# Mutations in a minibinder against a bacterial sugar isomerase

A tryptophan on a β-strand marks the binding site on this bacterial sugar isomerase, with neighboring strands and polar loops supplying the rest. The 93-residue minibinder meets this surface with its second and third helices and, at the outset, its C-terminal tail.

Target sequence: MYKVIKPWGHELWLNGNHPCYALKQIFIKAGTKTSLQYHNFKQETNVLFEGTALLHYKLNPDVKNDLVISNDITTVQIEPISSVDILPSTLHRLEAISDITLYETSTPHLNDVVRVSDDSNRPDGRIEKEHLS

Starting binder: QEFESFDEAIDAARREIRALAAAGDADGMRALNDSELQAIYLGIHQSDESDEEKERHMRRYDRLQREFSRHYRALRRAAAARSGNSGRIRLSN

A model of the two together, with the target as the first chain:
């Protein structure tokens, strides 16, 4: 079992890096939210087990320079016990109204997260300056 | 010495991403994601480096992942019909 700390809470990788599938328990603190993100390969099901959350999503997002136009993102409130299937290319973000606990099962693509920004996130909406290597 | 730094691994992966993209090798890019990119990601999180150093490596890794994604999506768009099956969500109570 391996724990990954995040600004919004943490993930427990319950089955490590199993070659066929991944299982995580995810805790998100009330009043915080995950990054806005999508996957190239990862398919996942998230089960909300405790707490109340907002799910923000967009099918087939138009992503330009790592920025998404946020005014067409759909928001739904989800309650326990509920499940959400998320396929590749679906833009998504979870926002915790209360402390939430969810379980994620997925394909074994632990690294497959593409984080994007929206125009409501920061004063200038730009990603950090890239360093030359 | 046998130890390779995360900076070196990321730089090598970036070069390989660009080569595979130039060759139009979508299957090769999937294989790279499942092998080298995953190994770097897991290695950073499981290392004994400070949280500050892990965060630095993860910022570089996130930029690498965004570059991978731009190339991969462009390749998939050029090579295959985007049949409207990308992006899907389903809620159940």
């Amino acid at each position: 079992m391996y724990k990954v700390i995040k600004p919004w809470g943490h993930e427990l990788w319950l089955n490590g890096n199993h070659p066929c599938y991944a299982l995580k328990q995810i805790f998100i603190k009330a009043g915080t939210k995950t990054s806005l993100q999508y996957h190239n390969f990862k398919q996942e099901t998230n089960v909300l087990f405790e707490g109340t959350a907002l799910l923000h999503y967009k099918l087939n997002p138009d992503v330009k320079n790592d920025l998404v136009i946020s005014n067409d993102i759909t928001t739904v409130q989800i309650e326990p016990i509920s499940s959400v299937d998320i396929l590749p290319s679906t833009l998504h973000r979870l926002e915790a109204i209360s402390d939430i606990t969810l379980y994620e099962t997925s394909t074994p693509h632990l690294n497959d997260v593409v984080r994007v920004s929206d125009d409501s996130n920061r004063p200038d909406g730009r990603i950090e300056k890239e360093h030359l290597s | 010495q046998e130890f390779e730094s995360f900076d070196e691994a990321i730089d090598a992966a970036r070069r390989e991403i660009r080569a595979l993209a130039a060759a139009g090798d979508a299957d090769g890019m999937r294989a790279l994601n499942d092998s080298e990119l995953q190994a770097i990601y897991l290695g950073i999180h499981q290392s004994d480096e400070s949280d500050e150093e892990k965060e630095r490596h993860m910022r570089r890794y996130d930029r690498l992942q965004r570059e991978f994604s731009r190339h991969y999506r462009a390749l998939r768009r050029a090579a295959a019909a985007r049949s409207g099956n990308s992006g899907r969500i389903r809620l159940s109570n």

All structures and outcomes here are computed predictions for the interface, not measurements. Each variant is compared with the baseline, the best design up to that point. Mutations always refer to the binder.

## H45Y, Y72V, R73N and I89E

The modelled interface after these mutations is plausibly less stable, so the baseline stands. Binder Ile89 lies against target Leu55, Tyr57, Leu59, Val84 and Ile86, a largely hydrophobic patch that the charged glutamate leaves as the pose shifts. Binder Tyr45 loses contact with target Tyr2, and Val72 with target Asn40, while Asn73 hydrogen-bonds to target Tyr38. Lost packing may explain the decline.

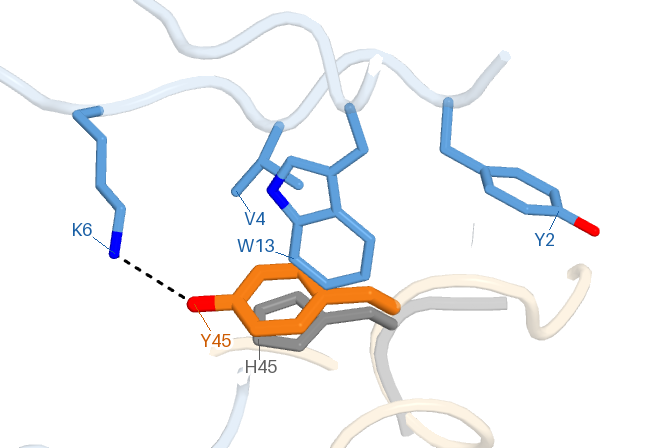
H45Y near target Tyr2, Val4 and Trp13, with the old side chain gray, the new one orange and target residues blue. Throughout, dashed lines are the polar contacts of just the one model drawn; a bond that most other predictions lack is treated as absent in the text.

## Y72W and S86M

In this variant, the predicted interaction is preserved, and neither mutation is kept. On helix 3, tryptophan covers target Asn40 and Phe41 as tyrosine does, while binder position 86 stays peripheral.

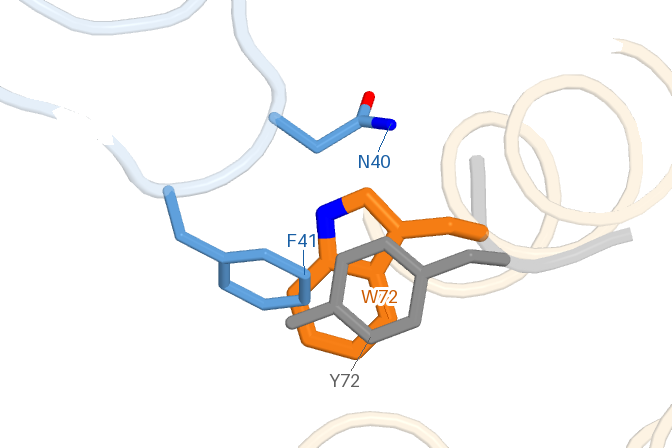
Y72W beside target Asn40 and Phe41.

## Q46R

Bottom line on Q46R: predicted binding is essentially unaffected, and the baseline stays. The longer side chain reaches from helix 2 past target Tyr2 toward Trp13, Gly16 and Asn17, but only grazes them.

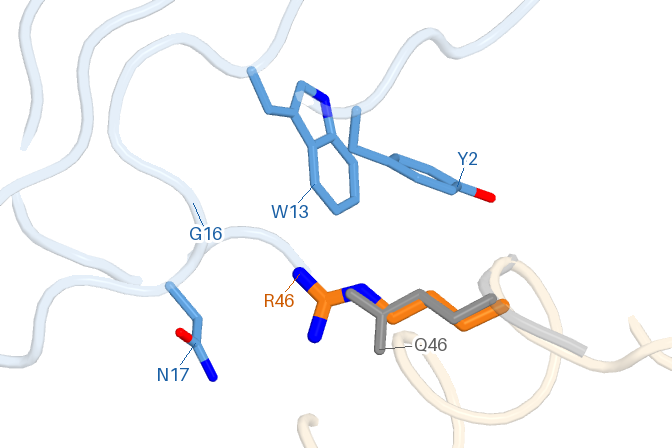
Q46R with target Tyr2, Trp13, Gly16 and Asn17.

## D51Q

D51Q seems to enhance predicted affinity and joins the baseline. The aspartate on helix 3 has no lasting partner, whereas glutamine rests against target Ile5. Its extra length and lack of charge probably suit that hydrophobic neighbor.

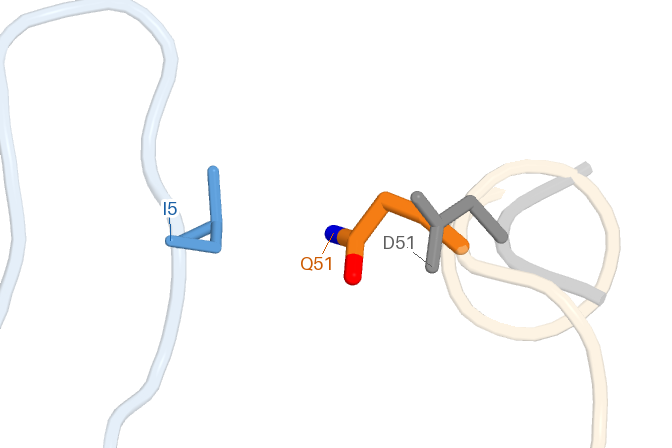
D51Q next to target Ile5.

## Y41T and H45R

The modelled interface after Y41T and H45R is plausibly much less stable, and both are dropped. Binder Tyr41 spans target Trp13, Leu110 and Asn111, but the short threonine reaches only Asn111. Binder Arg45 gains a salt bridge to target Glu130 while giving up target Tyr2 and Val4. The new charge pair apparently cannot replace the packing of the rings.

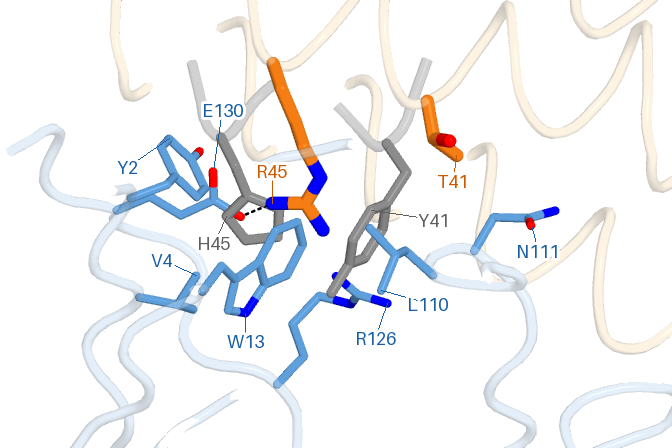
Y41T and H45R with target Tyr2, Val4, Trp13, Leu110, Asn111 and Glu130.

## R30F and Y61S

In this variant, the predicted interaction is greatly weakened, so the baseline holds. Binder Phe30 leans on target Phe41 as arginine does. Serine, however, loses the hydrogen bond from binder Tyr61 to target Asn111, probably for lack of reach. That is the more visible loss, though neither mutation is tested alone.

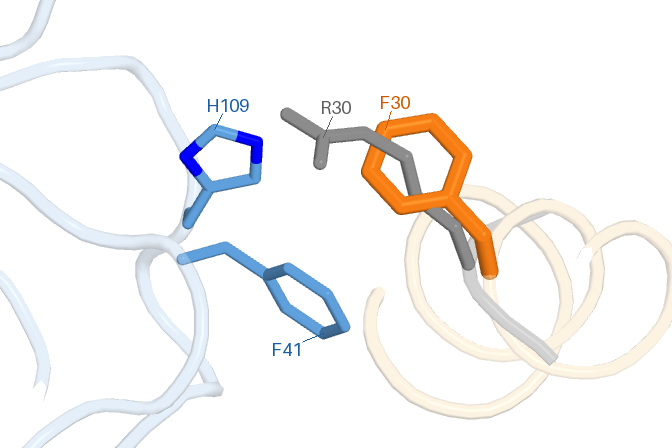
R30F near target Phe41 and His109.

## D62A and R90K

Bottom line on D62A and R90K: poorer predicted binding, and neither is kept. Alanine cannot form the salt bridge between binder Asp62 and target Arg115. In the tail, Lys90 keeps the backbone hydrogen bond to target Asp85 but no longer packs against it. Either loss could contribute.

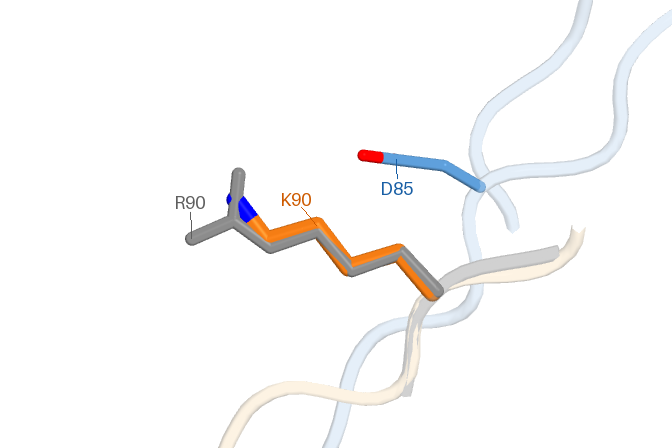
R90K beside target Asp85.

## L37F and R73P

L37F and R73P seem to diminish predicted affinity and are discarded. Binder position 37 only brushes target Asn111 with either residue. Proline removes the hydrogen bonds and packing between binder Arg73 and target Tyr38 and Val63. It may also distort helix 3, since nearby binder Ser69 loses its bond to target Tyr38.

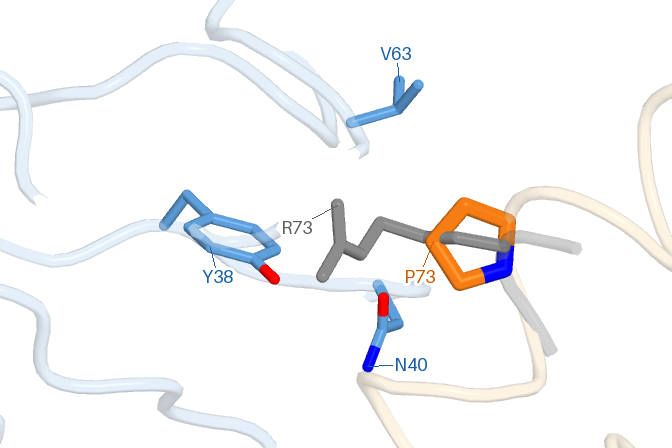
R73P with target Tyr38, Asn40 and Val63.

## R66E, S69N, N85L and R88T

The modelled interface after these mutations is plausibly as stable as before, leaving the baseline in place. Binder Glu66 loses the salt bridge to target Asp66, and the Asp62 bridge to target Arg115 also goes. Binder Asn69 still hydrogen-bonds to target Asn40 and trades target Tyr38 for the Val113 backbone. Binder Leu85 is marginal, and Thr88 retains arginine's backbone bonds to target Leu87 and Thr90. New hydrogen bonds, including binder Gln65 to target Asn111, may offset the losses.

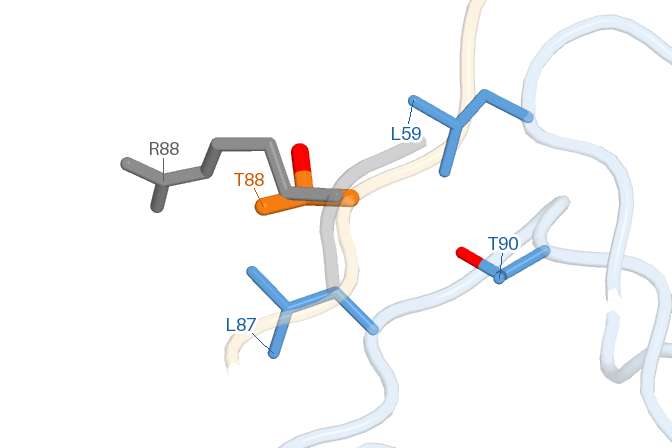
R88T near target Leu59, Leu87 and Thr90.

## D62T and G87N

In this variant, the predicted interaction is sharply weakened, and the baseline is retained. Neutral Thr62 gives up the salt bridge to target Arg115. Binder Asn87 hydrogen-bonds to target Asn60 and Pro88, but its neighbor Arg88 loses its backbone bonds to the target. Replacing a flexible glycine may unsettle this stretch.

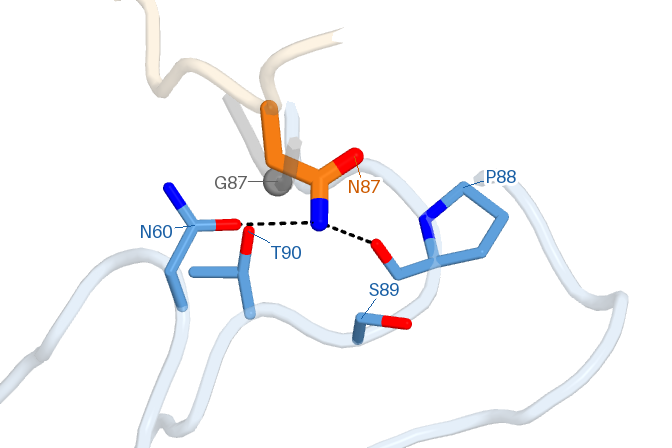
G87N among target Asn60, Pro88, Ser89 and Thr90.

## D34E and Y72W

Bottom line on D34E and Y72W: improved predicted binding, and both are carried forward. One carbon longer than aspartate, binder Glu34 reaches from helix 2 to hydrogen-bond and pack with target His109. Binder Tyr61 and Gln65 also gain bonds to the target Asn111 backbone. Binder Trp72 keeps the same partners and made little difference alongside S86M, so Glu34 is the likelier contributor, though it is not isolated.

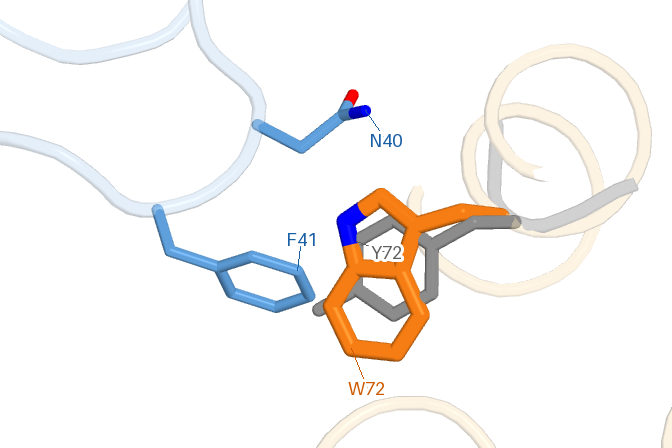
Y72W against target Asn40 and Phe41.

## H45R, D62G, R70S and S86Q

These mutations seem to diminish predicted affinity severely, and none is kept. Binder Arg45 packs on the target's strands but brings positive charge close to target Lys6 and Arg115. Meanwhile Gly62 removes the acidic partner of target Arg115, so an unfavorable charge balance is a plausible cause. Binder positions 70 and 86 have little contact before or after.

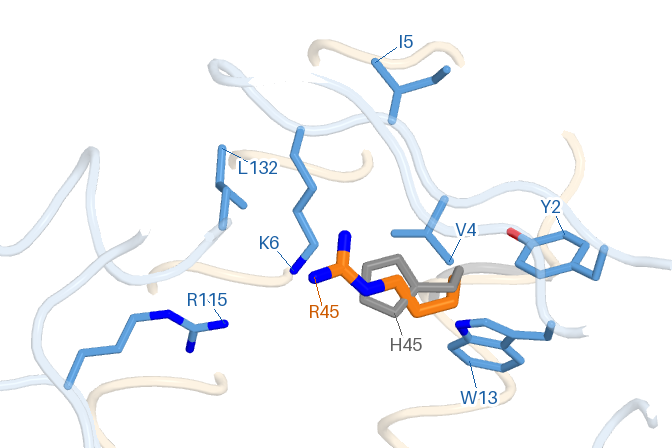
H45R with target Tyr2, Val4, Lys6, Trp13 and Arg115.

## L42I and S69I

The modelled interface after L42I and S69I is plausibly far less stable, so both are dropped. Binder Ile42 retains target Trp13 and Asn17 and adds Leu110. Binder Ile69 still touches target Val114 but cannot make serine's hydrogen bonds to target Tyr38 and Asn40. A nonpolar group in this polar spot is the likelier problem.

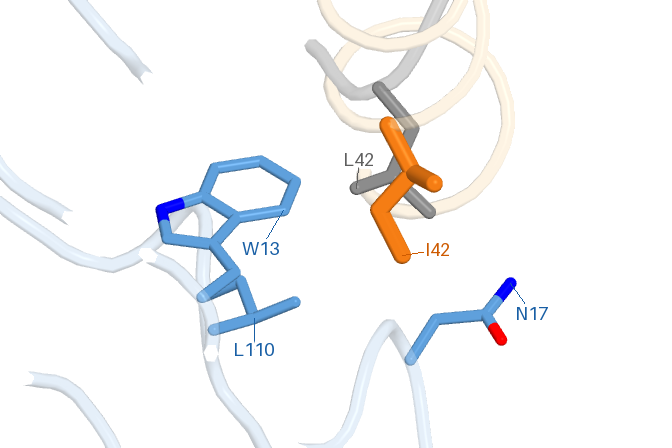
L42I near target Trp13, Asn17 and Leu110.

## R30L and Q46R

In this variant, the predicted interaction is weakened, and the baseline stays. Binder positions 30 and 46 keep their respective partners, target Phe41 and Tyr2, but binder Glu34 loses target His109. Q46R alone was neutral on an earlier baseline, which casts suspicion on R30L, though its own contacts offer no explanation.

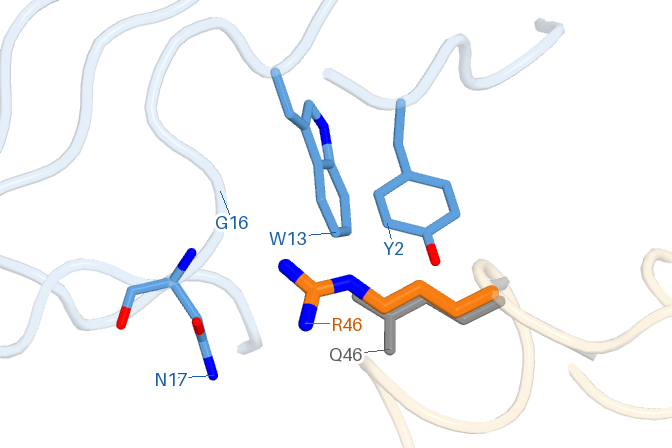
Q46R beside target Tyr2, Trp13, Gly16 and Asn17.

## Q51D and R76L

Bottom line on Q51D and R76L: poorer predicted binding, so neither is adopted. Restoring aspartate forfeits the contact with target Ile5, mirroring the earlier gain. Binder Leu76 loses only a glancing contact with target Ser89.

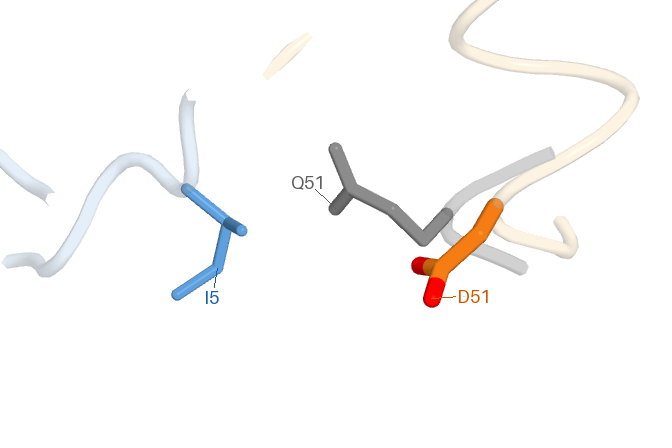
Q51D next to target Ile5.

## Q38T, Y41G, S69D and L91H

These mutations seem to diminish predicted affinity greatly and are discarded. Binder Thr38 loses glutamine's hydrogen bond to the target Leu110 backbone, and Gly41 removes the ring covering target Trp13, Leu110 and Asn111. Binder His91 leaves target Val84, while Asp69 retains serine's contacts. The stripped face of helix 2 probably accounts for much of the loss.

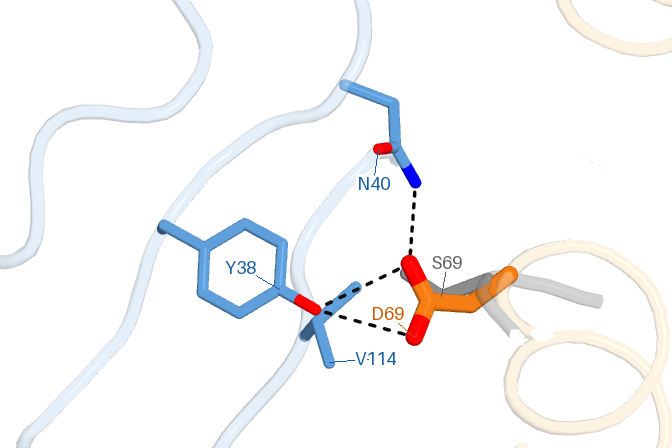
S69D with target Tyr38, Asn40 and Val114.

## Q38K, Q46R, L91R and S92Q

The modelled interface after these mutations is plausibly more stable, and all four enter the baseline. Long, flexible binder Lys38 hydrogen-bonds to target Asn17 and the Pro108 backbone while lying along Leu110 and Asn111. Binder Arg46 adds a backbone bond to target Tyr2. The pose shifts, and tail positions 91 and 92 release target Val84 and Ser83. A better fit of the helices may outweigh that loss, but no single mutation can be credited.

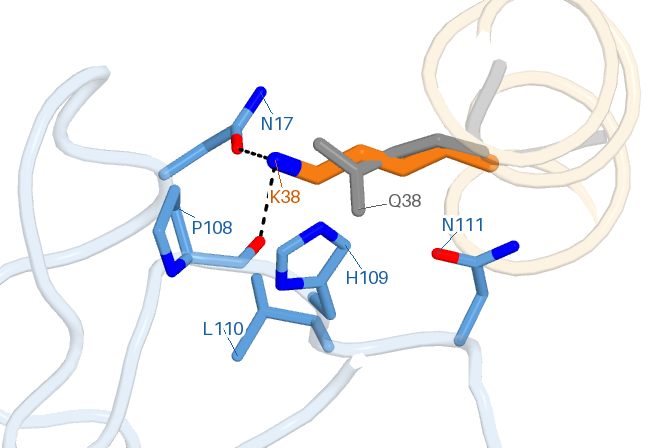
Q38K among target Asn17, Pro108, His109, Leu110 and Asn111.

## Y61R and D62I

In this variant, the predicted interaction is drastically weakened, and the baseline stands. The mutations replace the tyrosine bonded to target Asn111 and the aspartate paired with target Arg115. No reliable pose emerges, so the new contacts are unknown, but adding positive charge while removing an acid plausibly disfavors this region.

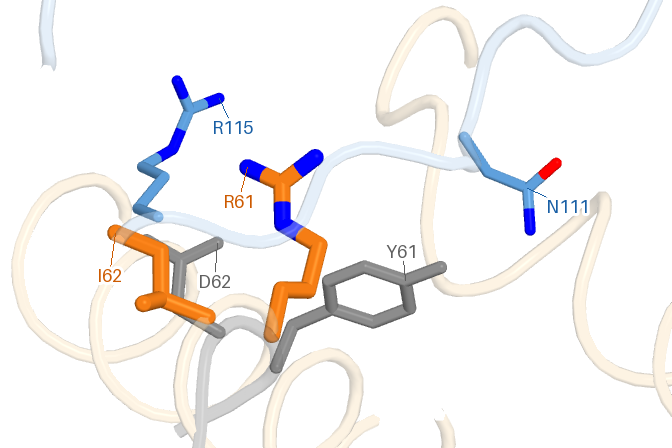
Y61R and D62I laid onto the baseline's pose, with target Asn111 and Arg115.

## The resulting design

The best design carries D34E, Q38K, Q46R, D51Q, Y72W, L91R and S92Q. It is predicted to bind far better than the starting binder, with a confidently modelled interface.

Final binder: QEFESFDEAIDAARREIRALAAAGDADGMRALNESELKAIYLGIHRSDESQEEKERHMRRYDRLQREFSRHWRALRRAAAARSGNSGRIRRQN

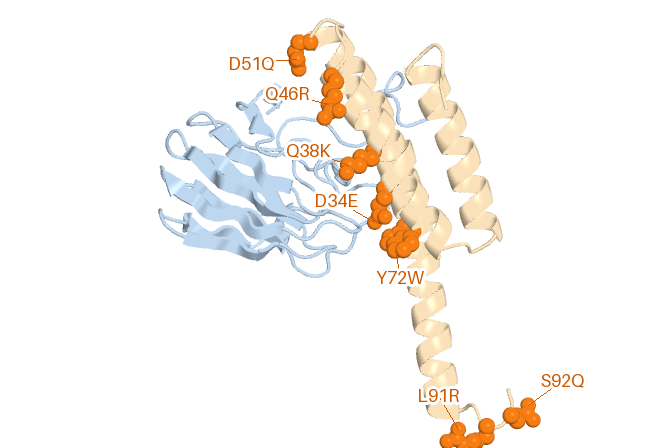
The final complex, with the target pale blue, the binder pale orange and the mutated side chains as orange spheres.

## What the target wants from a binder

On helix 2, the predictions favor aromatic Tyr41 over target Trp13, Leu110 and Asn111, with His45 against the target's first strand. Long polar side chains, binder Glu34 and Lys38, suit the target loop from Pro108 to Asn111.

On helix 3, they favor neutral Gln51 beside target Ile5, the clearest single gain, along with Tyr61 to bond with target Asn111 and Asp62 to pair with target Arg115. Binder position 69 appears to need a small hydrogen-bonding side chain near target Tyr38 and Asn40, and position 72 accepts tyrosine or tryptophan against target Phe41. The tail makes no steady contact in the final pose.

The predictions argue against shrinking binder residues 41 or 61, replacing the acid at 62, or placing arginine at 45, isoleucine at 69 or proline at 73. These warnings come from combined mutations, so each individual effect remains an inference.